# Varying a nanobody against a Chitinophaga acetyltransferase

The surface this nanobody covers on its target, an acetyltransferase from Chitinophaga, combines a largely hydrophobic helical face with loops bearing polar and charged residues. All structures and binding effects here are computed estimates, not measurements.

Target sequence: MENQTKKNIVIIGSSGHAMVAADIISLMPEYHIAGFTDASRPPGTLCRGPLAVLGNENDLPQLLQAHHIRGGFIAIGDNWVRSLVAARIKALLPDFHFINAIHPSAILSPSLTIGSGNMIGANAVINAGTRIGNFTIINTSSCIEHDNILEDYASVAPGTITGGNVNIGAFTAVGIGAVIRHRINIGAHTIIGAGSLVLKDIPDYNTWYGSPAKMMGTRKAGDKYL

Starting binder: QVQLVESGGGLVQPGGSLRLSCAASGFTLNNEYMTWVRQAPGKGPEWIAVIVGDDTFYRTDSTKGRFTISRDNAKNTLYLQMTSLKPEDTALYYCAKLEVDEDDELVEYRGPGTQVTVSS

Backbone model:
Amino acid sequence: MENQTKKNIVIIGSSGHAMVAADIISLMPEYHIAGFTDASRPPGTLCRGPLAVLGNENDLPQLLQAHHIRGGFIAIGDNWVRSLVAARIKALLPDFHFINAIHPSAILSPSLTIGSGNMIGANAVINAGTRIGNFTIINTSSCIEHDNILEDYASVAPGTITGGNVNIGAFTAVGIGAVIRHRINIGAHTIIGAGSLVLKDIPDYNTWYGSPAKMMGTRKAGDKYL
Amino acid sequence: QVQLVESGGGLVQPGGSLRLSCAASGFTLNNEYMTWVRQAPGKGPEWIAVIVGDDTFYRTDSTKGRFTISRDNAKNTLYLQMTSLKPEDTALYYCAKLEVDEDDELVEYRGPGTQVTVSS
């Protein structure tokens, strides 16, 4: 392999989710983590061993030059907040490269199509024909069956299991251990509660939970759910 | 310190127009996340639009091109142009500066708001 020099990357965010992302990326042989950005923490704040906050997102143009950074990863768990940060970085740096953080233990079909900026956690499985957008989170031990579609900024929490031909709309968060029957369409900006059994299609801007899952309310873009 | 003061609200009949202003002090608007939010009585806050850099990043579907967010950096002022107003647009409207804190949560620095009432 010609990976004699690892690509320097920056991690956007310095919370607990950022430490998980850093662990994943440190296992990927093509990347070297130069440090973190954070909106609130001062430069020099230690985050993971010797790695520190380098500055905030507005500093990225200067940080890229100073640290020879070739791209980064947005380590923010909330789907809406992650999208705001992505929009800011794209506005500042239209050519910024967003990497995927893919744990080496994940089992990915060769026929998977996947965008950029995604996190795929340890022991996740993604089966044939599935399409993953940008900036998604497919968390620890989740099982995404064949011919699924996960739209931009969607997330599935640890232990989520889907059947085949499931569609999950943009910004939707599927809670820990949820089970989704095959051929279900879940809309955008929707929350599926932890442990839910989803047996019916779910519209946009909804909150559903239970076994079987039932509508519990509506929501607006940006409403908190974590 | 961050201060935001909204103005331009009031009573207007259906189909009318208003322009809301949000004067900012203690920071410059330039590269900040800025938003207009409305809160109708008994309901949660609704993000109307978010401006990031030079672009409108988000617009709520309920205002379908009737509302336009803009900024004037020379005056350090954010605007919301509202047209074709409907009774369901009745709400307290406030502007906010958004920051992502060290816990990756969104923190709002908002003004007191300006009331918009759409009634015949």

Numbering runs sequentially along each chain, without an antibody scheme. Each trial is compared with the current lead, initially the starting binder.

## Trial 1

The binder's Tyr58, in CDR2, rests against target Trp80 and Ala221. In CDR3, Val100 meets target Val81, while Asp104 touches target Ile76 and hydrogen-bonds to Ser15. Can Tyr58Phe + Val100Ala + Asp104Leu be expected to benefit binding?

Prediction: No, it is highly detrimental. No reliable binding arrangement emerges. Shrinking a hydrophobic contact and removing a hydrogen-bonding group may both contribute.

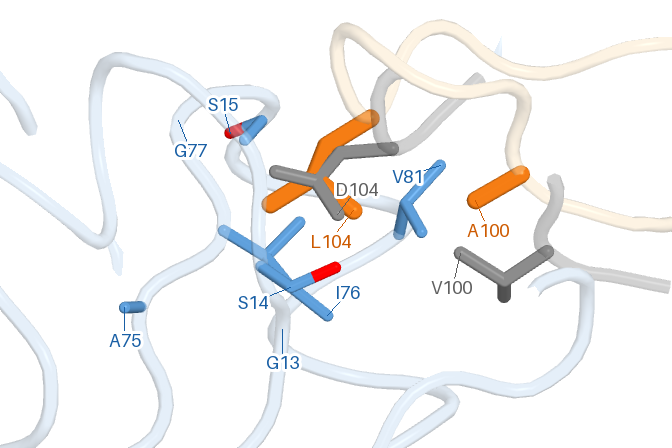
Asp104Leu and Val100Ala near target Ser15, Ile76 and Val81, with old side chains gray, new ones orange and target residues blue. The close-ups each come from a single predicted structure, whose polar contacts are dashed; only those that persist from model to model count as bonds in the text.

## Trial 2

Binder Tyr58 contacts target Trp80 and Ala221, and CDR3's Glu102 lies against target Arg41. Does Tyr58Phe + Glu102Asp improve predicted affinity?

Prediction: No, affinity is about steady. Phe58 keeps both contacts, suggesting the hydroxyl is dispensable. Asp102 hydrogen-bonds to target Ser40 but sits near target Asp38, whose like charge may offset the gain.

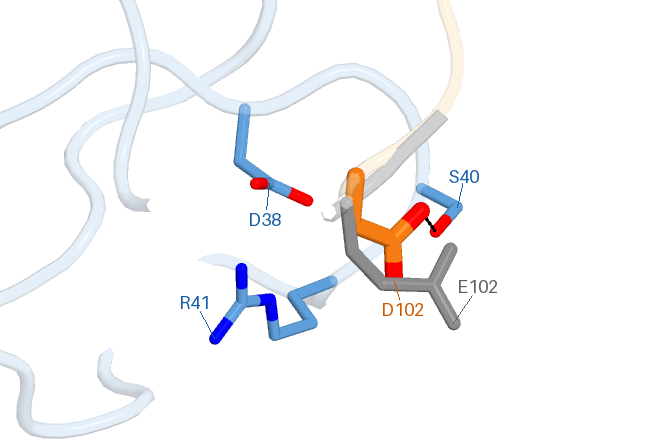
Glu102Asp beside target Asp38, Ser40 and Arg41.

## Trial 3

In CDR3, Asp101 only grazes target Ser40, and Asp103 has no lasting target partner. How does Asp101Tyr + Asp103Leu affect modelled binding strength?

Prediction: Binding strength decreases sharply, and the binder's placement becomes uncertain. The sparse original contacts do not explain this; perhaps the aspartates support the loop's shape.

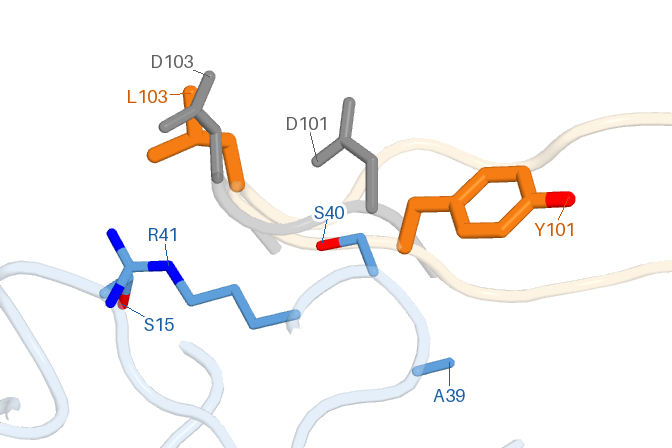
Asp101Tyr and Asp103Leu near target Ser15, Ala39, Ser40 and Arg41.

## Trial 4

CDR1's Asn31 makes a backbone hydrogen bond to target Arg88, and CDR3's Leu106 nestles against target Val81 and Leu84. Can Asn31Lys + Leu106Tyr be regarded as beneficial for modelled engagement?

Prediction: No, it is strongly detrimental, leaving no dependable complex. Tyrosine may crowd the helix, or lysine may be repelled by the target's arginine.

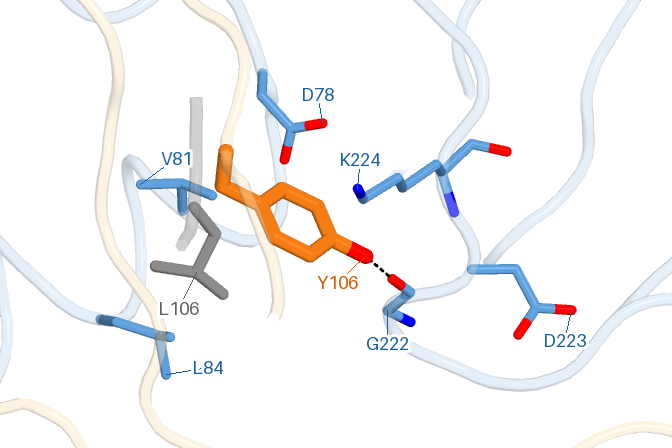
Leu106Tyr near target Asp78, Val81, Leu84 and Asp223.

## Trial 5

CDR2's Asp54 makes no consistent target contact, while binder Val100 touches target Val81. Does Asp54Gly + Val100Ile improve computed affinity?

Prediction: Yes, affinity improves, and this becomes the current lead. Ile100 still meets target Val81 and Gly54 finds no regular partner, so the contacts offer no clear explanation. Isoleucine may fill space better, or glycine may ease a turn in CDR2.

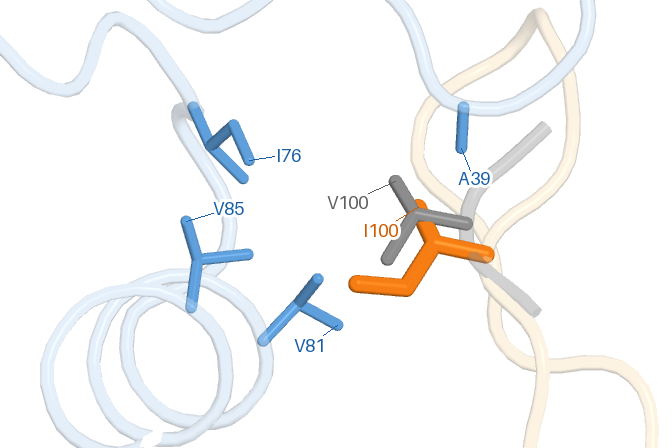
Val100Ile among target Ala39, Ile76, Val81 and Val85.

## Trial 6

CDR2's Phe57 covers target Trp80, Ser83, Leu84 and Ala87, and binder Ile100 meets target Val81. What is the impact of Phe57Tyr + Ile100Val on predicted binding strength?

Prediction: Binding strength increases, and both replacements carry forward. Tyr57 contacts target Trp80 and Leu84, while Val100 retains target Val81.

Elsewhere, binder Glu32 gains a hydrogen bond to target Asn58, binder Trp47 gains one to the backbone of target Ala221, and binder Tyr33 reaches target Val85. Binder Glu46 and Tyr58 lose their packing contacts. The added hydroxyl may encourage a different seating, though its effect is not isolated.

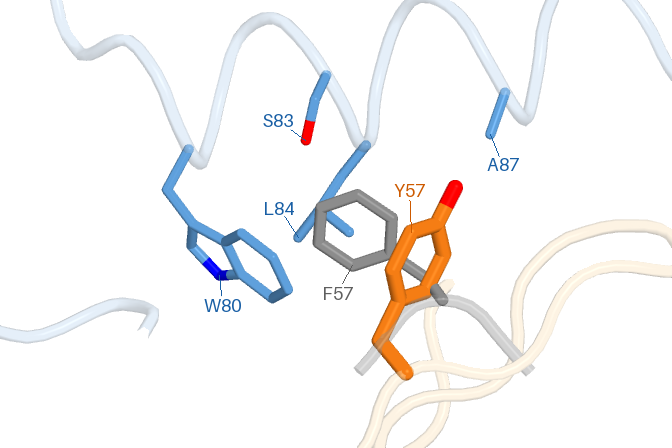
Phe57Tyr by target Trp80, Ser83, Leu84 and Ala87, with the old binder superimposed on the new pose.

## Trial 7

CDR1's Leu29 has no regular target partner, while binder Tyr57 leans on target Trp80 and Leu84. Can Leu29Ile + Tyr57Phe be expected to benefit engagement?

Prediction: No, it is detrimental. Phe57 lies against target Ser83, Leu84 and Ala87. Binder Tyr58 recovers its contacts, but binder Trp47 loses its hydrogen bond to target Ala221. This partial reversal of the previous shift suggests tyrosine suits position 57, although Ile29 could also matter.

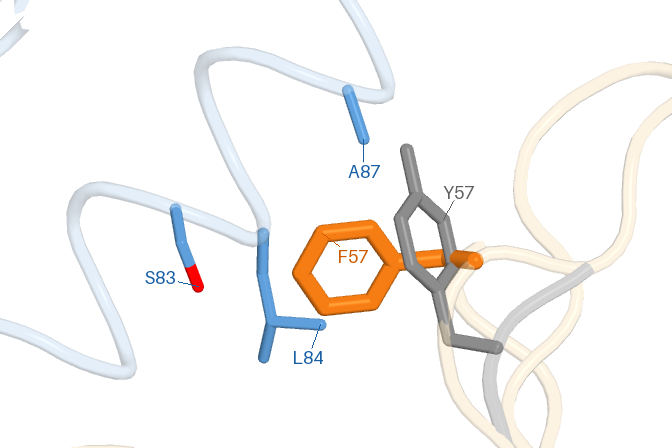
Tyr57Phe by target Ser83, Leu84 and Ala87, with the old binder superimposed on the new pose.

## Trial 8

CDR1's Glu32 forms a salt bridge with target Arg88 and a hydrogen bond with Asn58. CDR2's Arg59 pairs with target Asp223 and rests on Lys220. Does Glu32Lys + Arg59Gly improve predicted affinity?

Prediction: No, affinity drops steeply, and no trustworthy pose remains. The likely cause is the removal of both salt bridges, with lysine also bringing positive charge toward target Arg88.

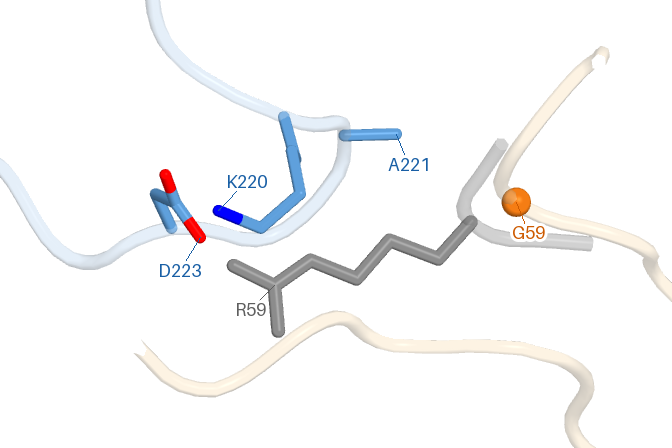
Arg59Gly near target Lys220, Ala221 and Asp223.

## Trial 9

Binder Asp103 brushes target Ser15, while binder Asp104 hydrogen-bonds to that serine and touches target Ile76. How does Asp103Asn + Asp104Ile affect computed binding strength?

Prediction: Binding strength decreases. Asn103 makes a backbone hydrogen bond to target Lys224, which Ile104 scarcely reaches. Binder Glu102 takes over target Ser15 and Ile76, and binder Val100 leaves target Val81. CDR3 appears to rearrange, possibly because isoleucine cannot supply aspartate's polar anchor.

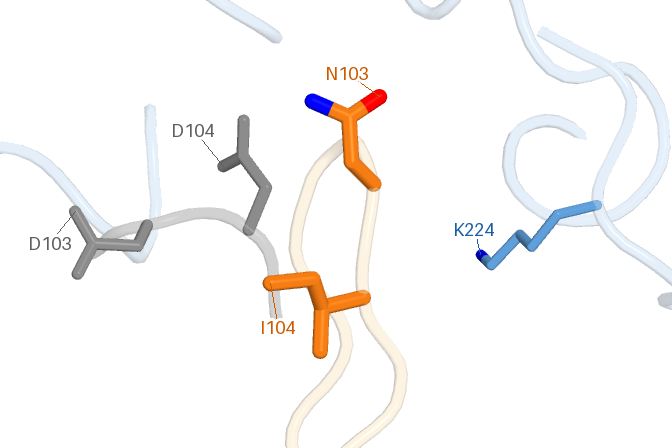
Asp104Ile and Asp103Asn near target Lys224, with the old binder superimposed on the new pose.

## Trial 10

CDR1's Tyr33 hydrogen-bonds to target Glu57 and lies across Leu84, Val85 and Arg88. Binder Glu102 touches target Arg41, close to the target's acidic Asp38. Can Tyr33Glu + Glu102Gln be regarded as beneficial for modelled binding?

Prediction: No, it is severely detrimental, and the binder cannot be placed with confidence. Glutamine should relieve repulsion, so suspicion falls on Glu33, which gives up the ring and brings negative charge toward target Glu57.

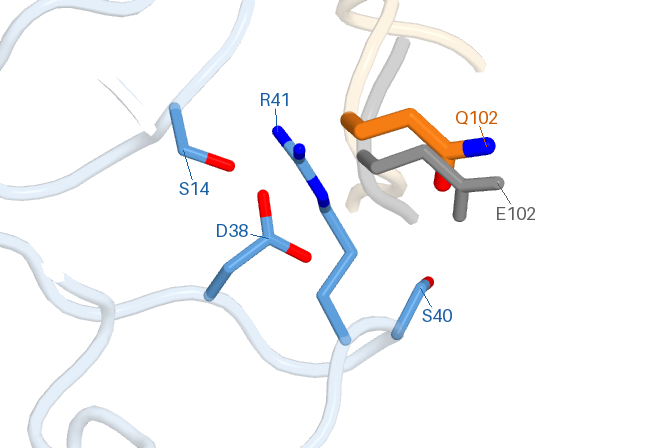
Glu102Gln near target Ser14, Asp38, Ser40 and Arg41.

## Trial 11

Binder Asn31 has a backbone hydrogen bond to target Arg88, and binder Arg59 engages target Lys220 and Asp223. Does Asn31Ser + Arg59His improve expected affinity?

Prediction: No, affinity drops. Ser31 preserves the backbone bond, but His59 holds no target contact, and binder Glu32 and Trp47 lose hydrogen bonds. Histidine, shorter and mostly neutral, probably cannot replace arginine's salt bridge.

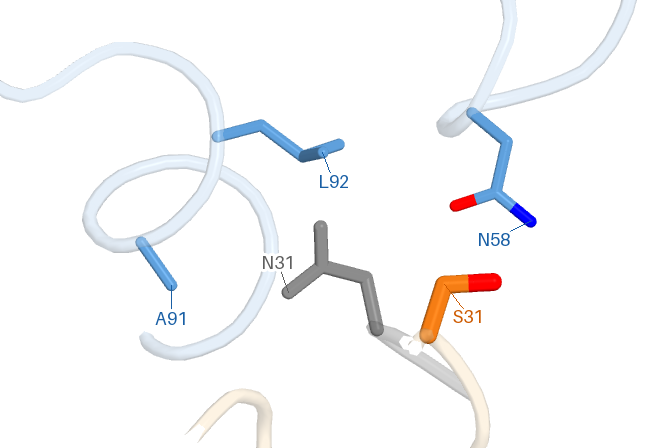
Asn31Ser near target Asn58, Ala91 and Leu92.

## Trial 12

Binder Gly54 now skims target Ala91, while binder Arg59 pairs with target Asp223 and touches Lys220. What does Gly54Leu + Arg59Gln do to predicted binding strength?

Prediction: Binding strength decreases. Neither new residue keeps hold of the target, and binder Tyr33 and Trp47 lose hydrogen bonds. Glutamine is uncharged, again suggesting that the salt bridge matters.

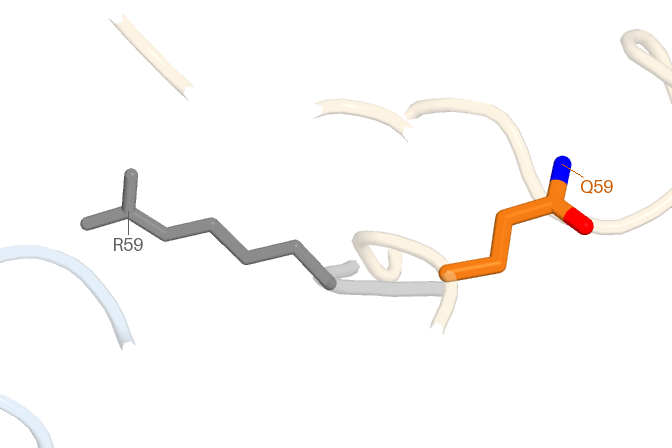
Arg59Gln, with the old binder superimposed on the new pose and no target residue drawn.

## Trial 13

Binder Tyr33 spans target Glu57, Leu84, Val85 and Arg88, and CDR3's Glu99 rests on target Ala39. Can Tyr33Lys + Glu99Ser be expected to benefit binding?

Prediction: No, it is very detrimental, with no convincing bound arrangement. Both charges at position 33 now accompany large losses, which points to the aromatic ring, though neither is tested alone.

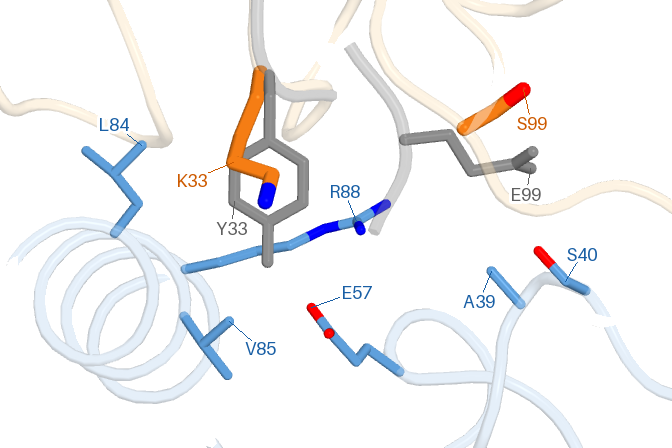
Tyr33Lys and Glu99Ser, overlaid on the earlier pose near target Ala39, Glu57, Leu84 and Arg88.

## Trial 14

In CDR2, Val50 lightly touches target Leu84, and Gly53 just reaches target Ala91. Does Val50Tyr + Gly53Tyr improve modelled affinity?

Prediction: No, affinity drops greatly, and the docking becomes unreliable. There may be too little room beside the helix for bulky rings, or the loop may need glycine's flexibility.

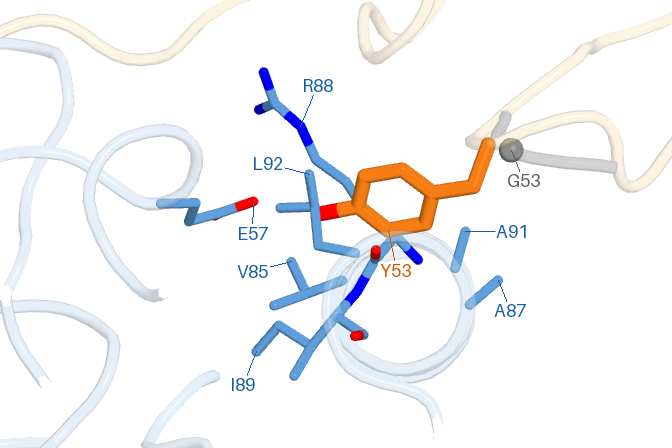
Gly53Tyr, overlaid on the earlier pose near target Ala87, Arg88, Ala91 and Leu92.

## Trial 15

CDR2's Asp55 grazes target Ala87, binder Val100 meets target Val81, and binder Glu102 lies against target Arg41 near Asp38. How does Asp55Ser + Val100Ile + Glu102Ala affect computed binding strength?

Prediction: Binding strength increases, and all three replacements are kept. Ser55 and Ile100 retain the same partners. Ala102 still touches target Arg41, and its backbone hydrogen-bonds to target Ser40 and the backbone of Ser15. Removing charge near target Asp38 plausibly lets the loop settle, though the other replacements may contribute.

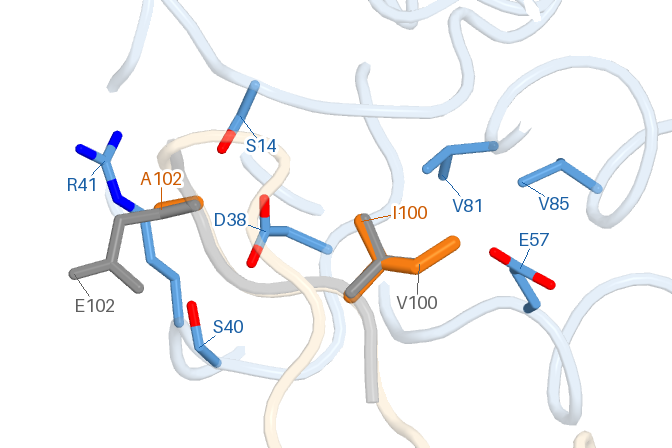
Glu102Ala and Val100Ile near target Asp38, Ser40, Arg41 and Val81.

## What does this target want from a binder?

The best design comes from trial 15 and is predicted to bind far better than the start. It carries Asp54Gly + Asp55Ser + Phe57Tyr + Val100Ile + Glu102Ala.

Final sequence: QVQLVESGGGLVQPGGSLRLSCAASGFTLNNEYMTWVRQAPGKGPEWIAVIVGGSTYYRTDSTKGRFTISRDNAKNTLYLQMTSLKPEDTALYYCAKLEIDADDELVEYRGPGTQVTVSS

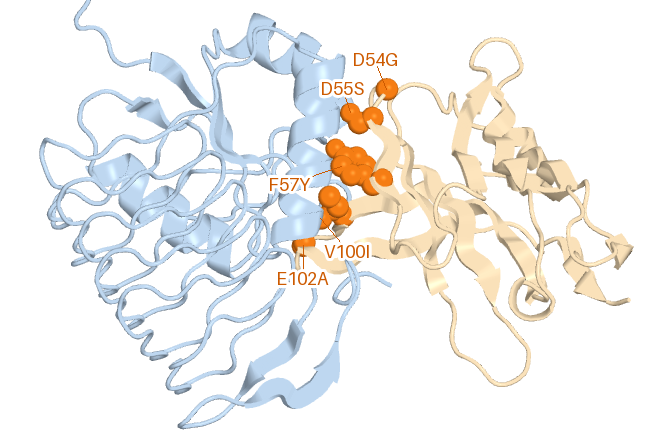
The whole final complex, with the target pale blue, the binder pale orange and side chains that differ from the start as orange spheres.

The predictions favor aromatic and aliphatic cover for the target helix from Trp80 to Arg88, supplied by binder Tyr33, Trp47, Val50, Val52, Tyr57, Ile100 and Leu106. Valine also serves at position 100. Around this core, they favor an acid at binder position 32 for target Arg88, arginine at 59 for target Asp223, aspartate at 104 for target Ser15, and a small neutral residue at 102 near target Asp38.

Because replacements come in groups, these individual preferences are inferences. The predictions argue against charge at binder position 33, added bulk at 50, 53 or 106, hydrophobic substitutes for the CDR3 aspartates, and breaking either salt bridge.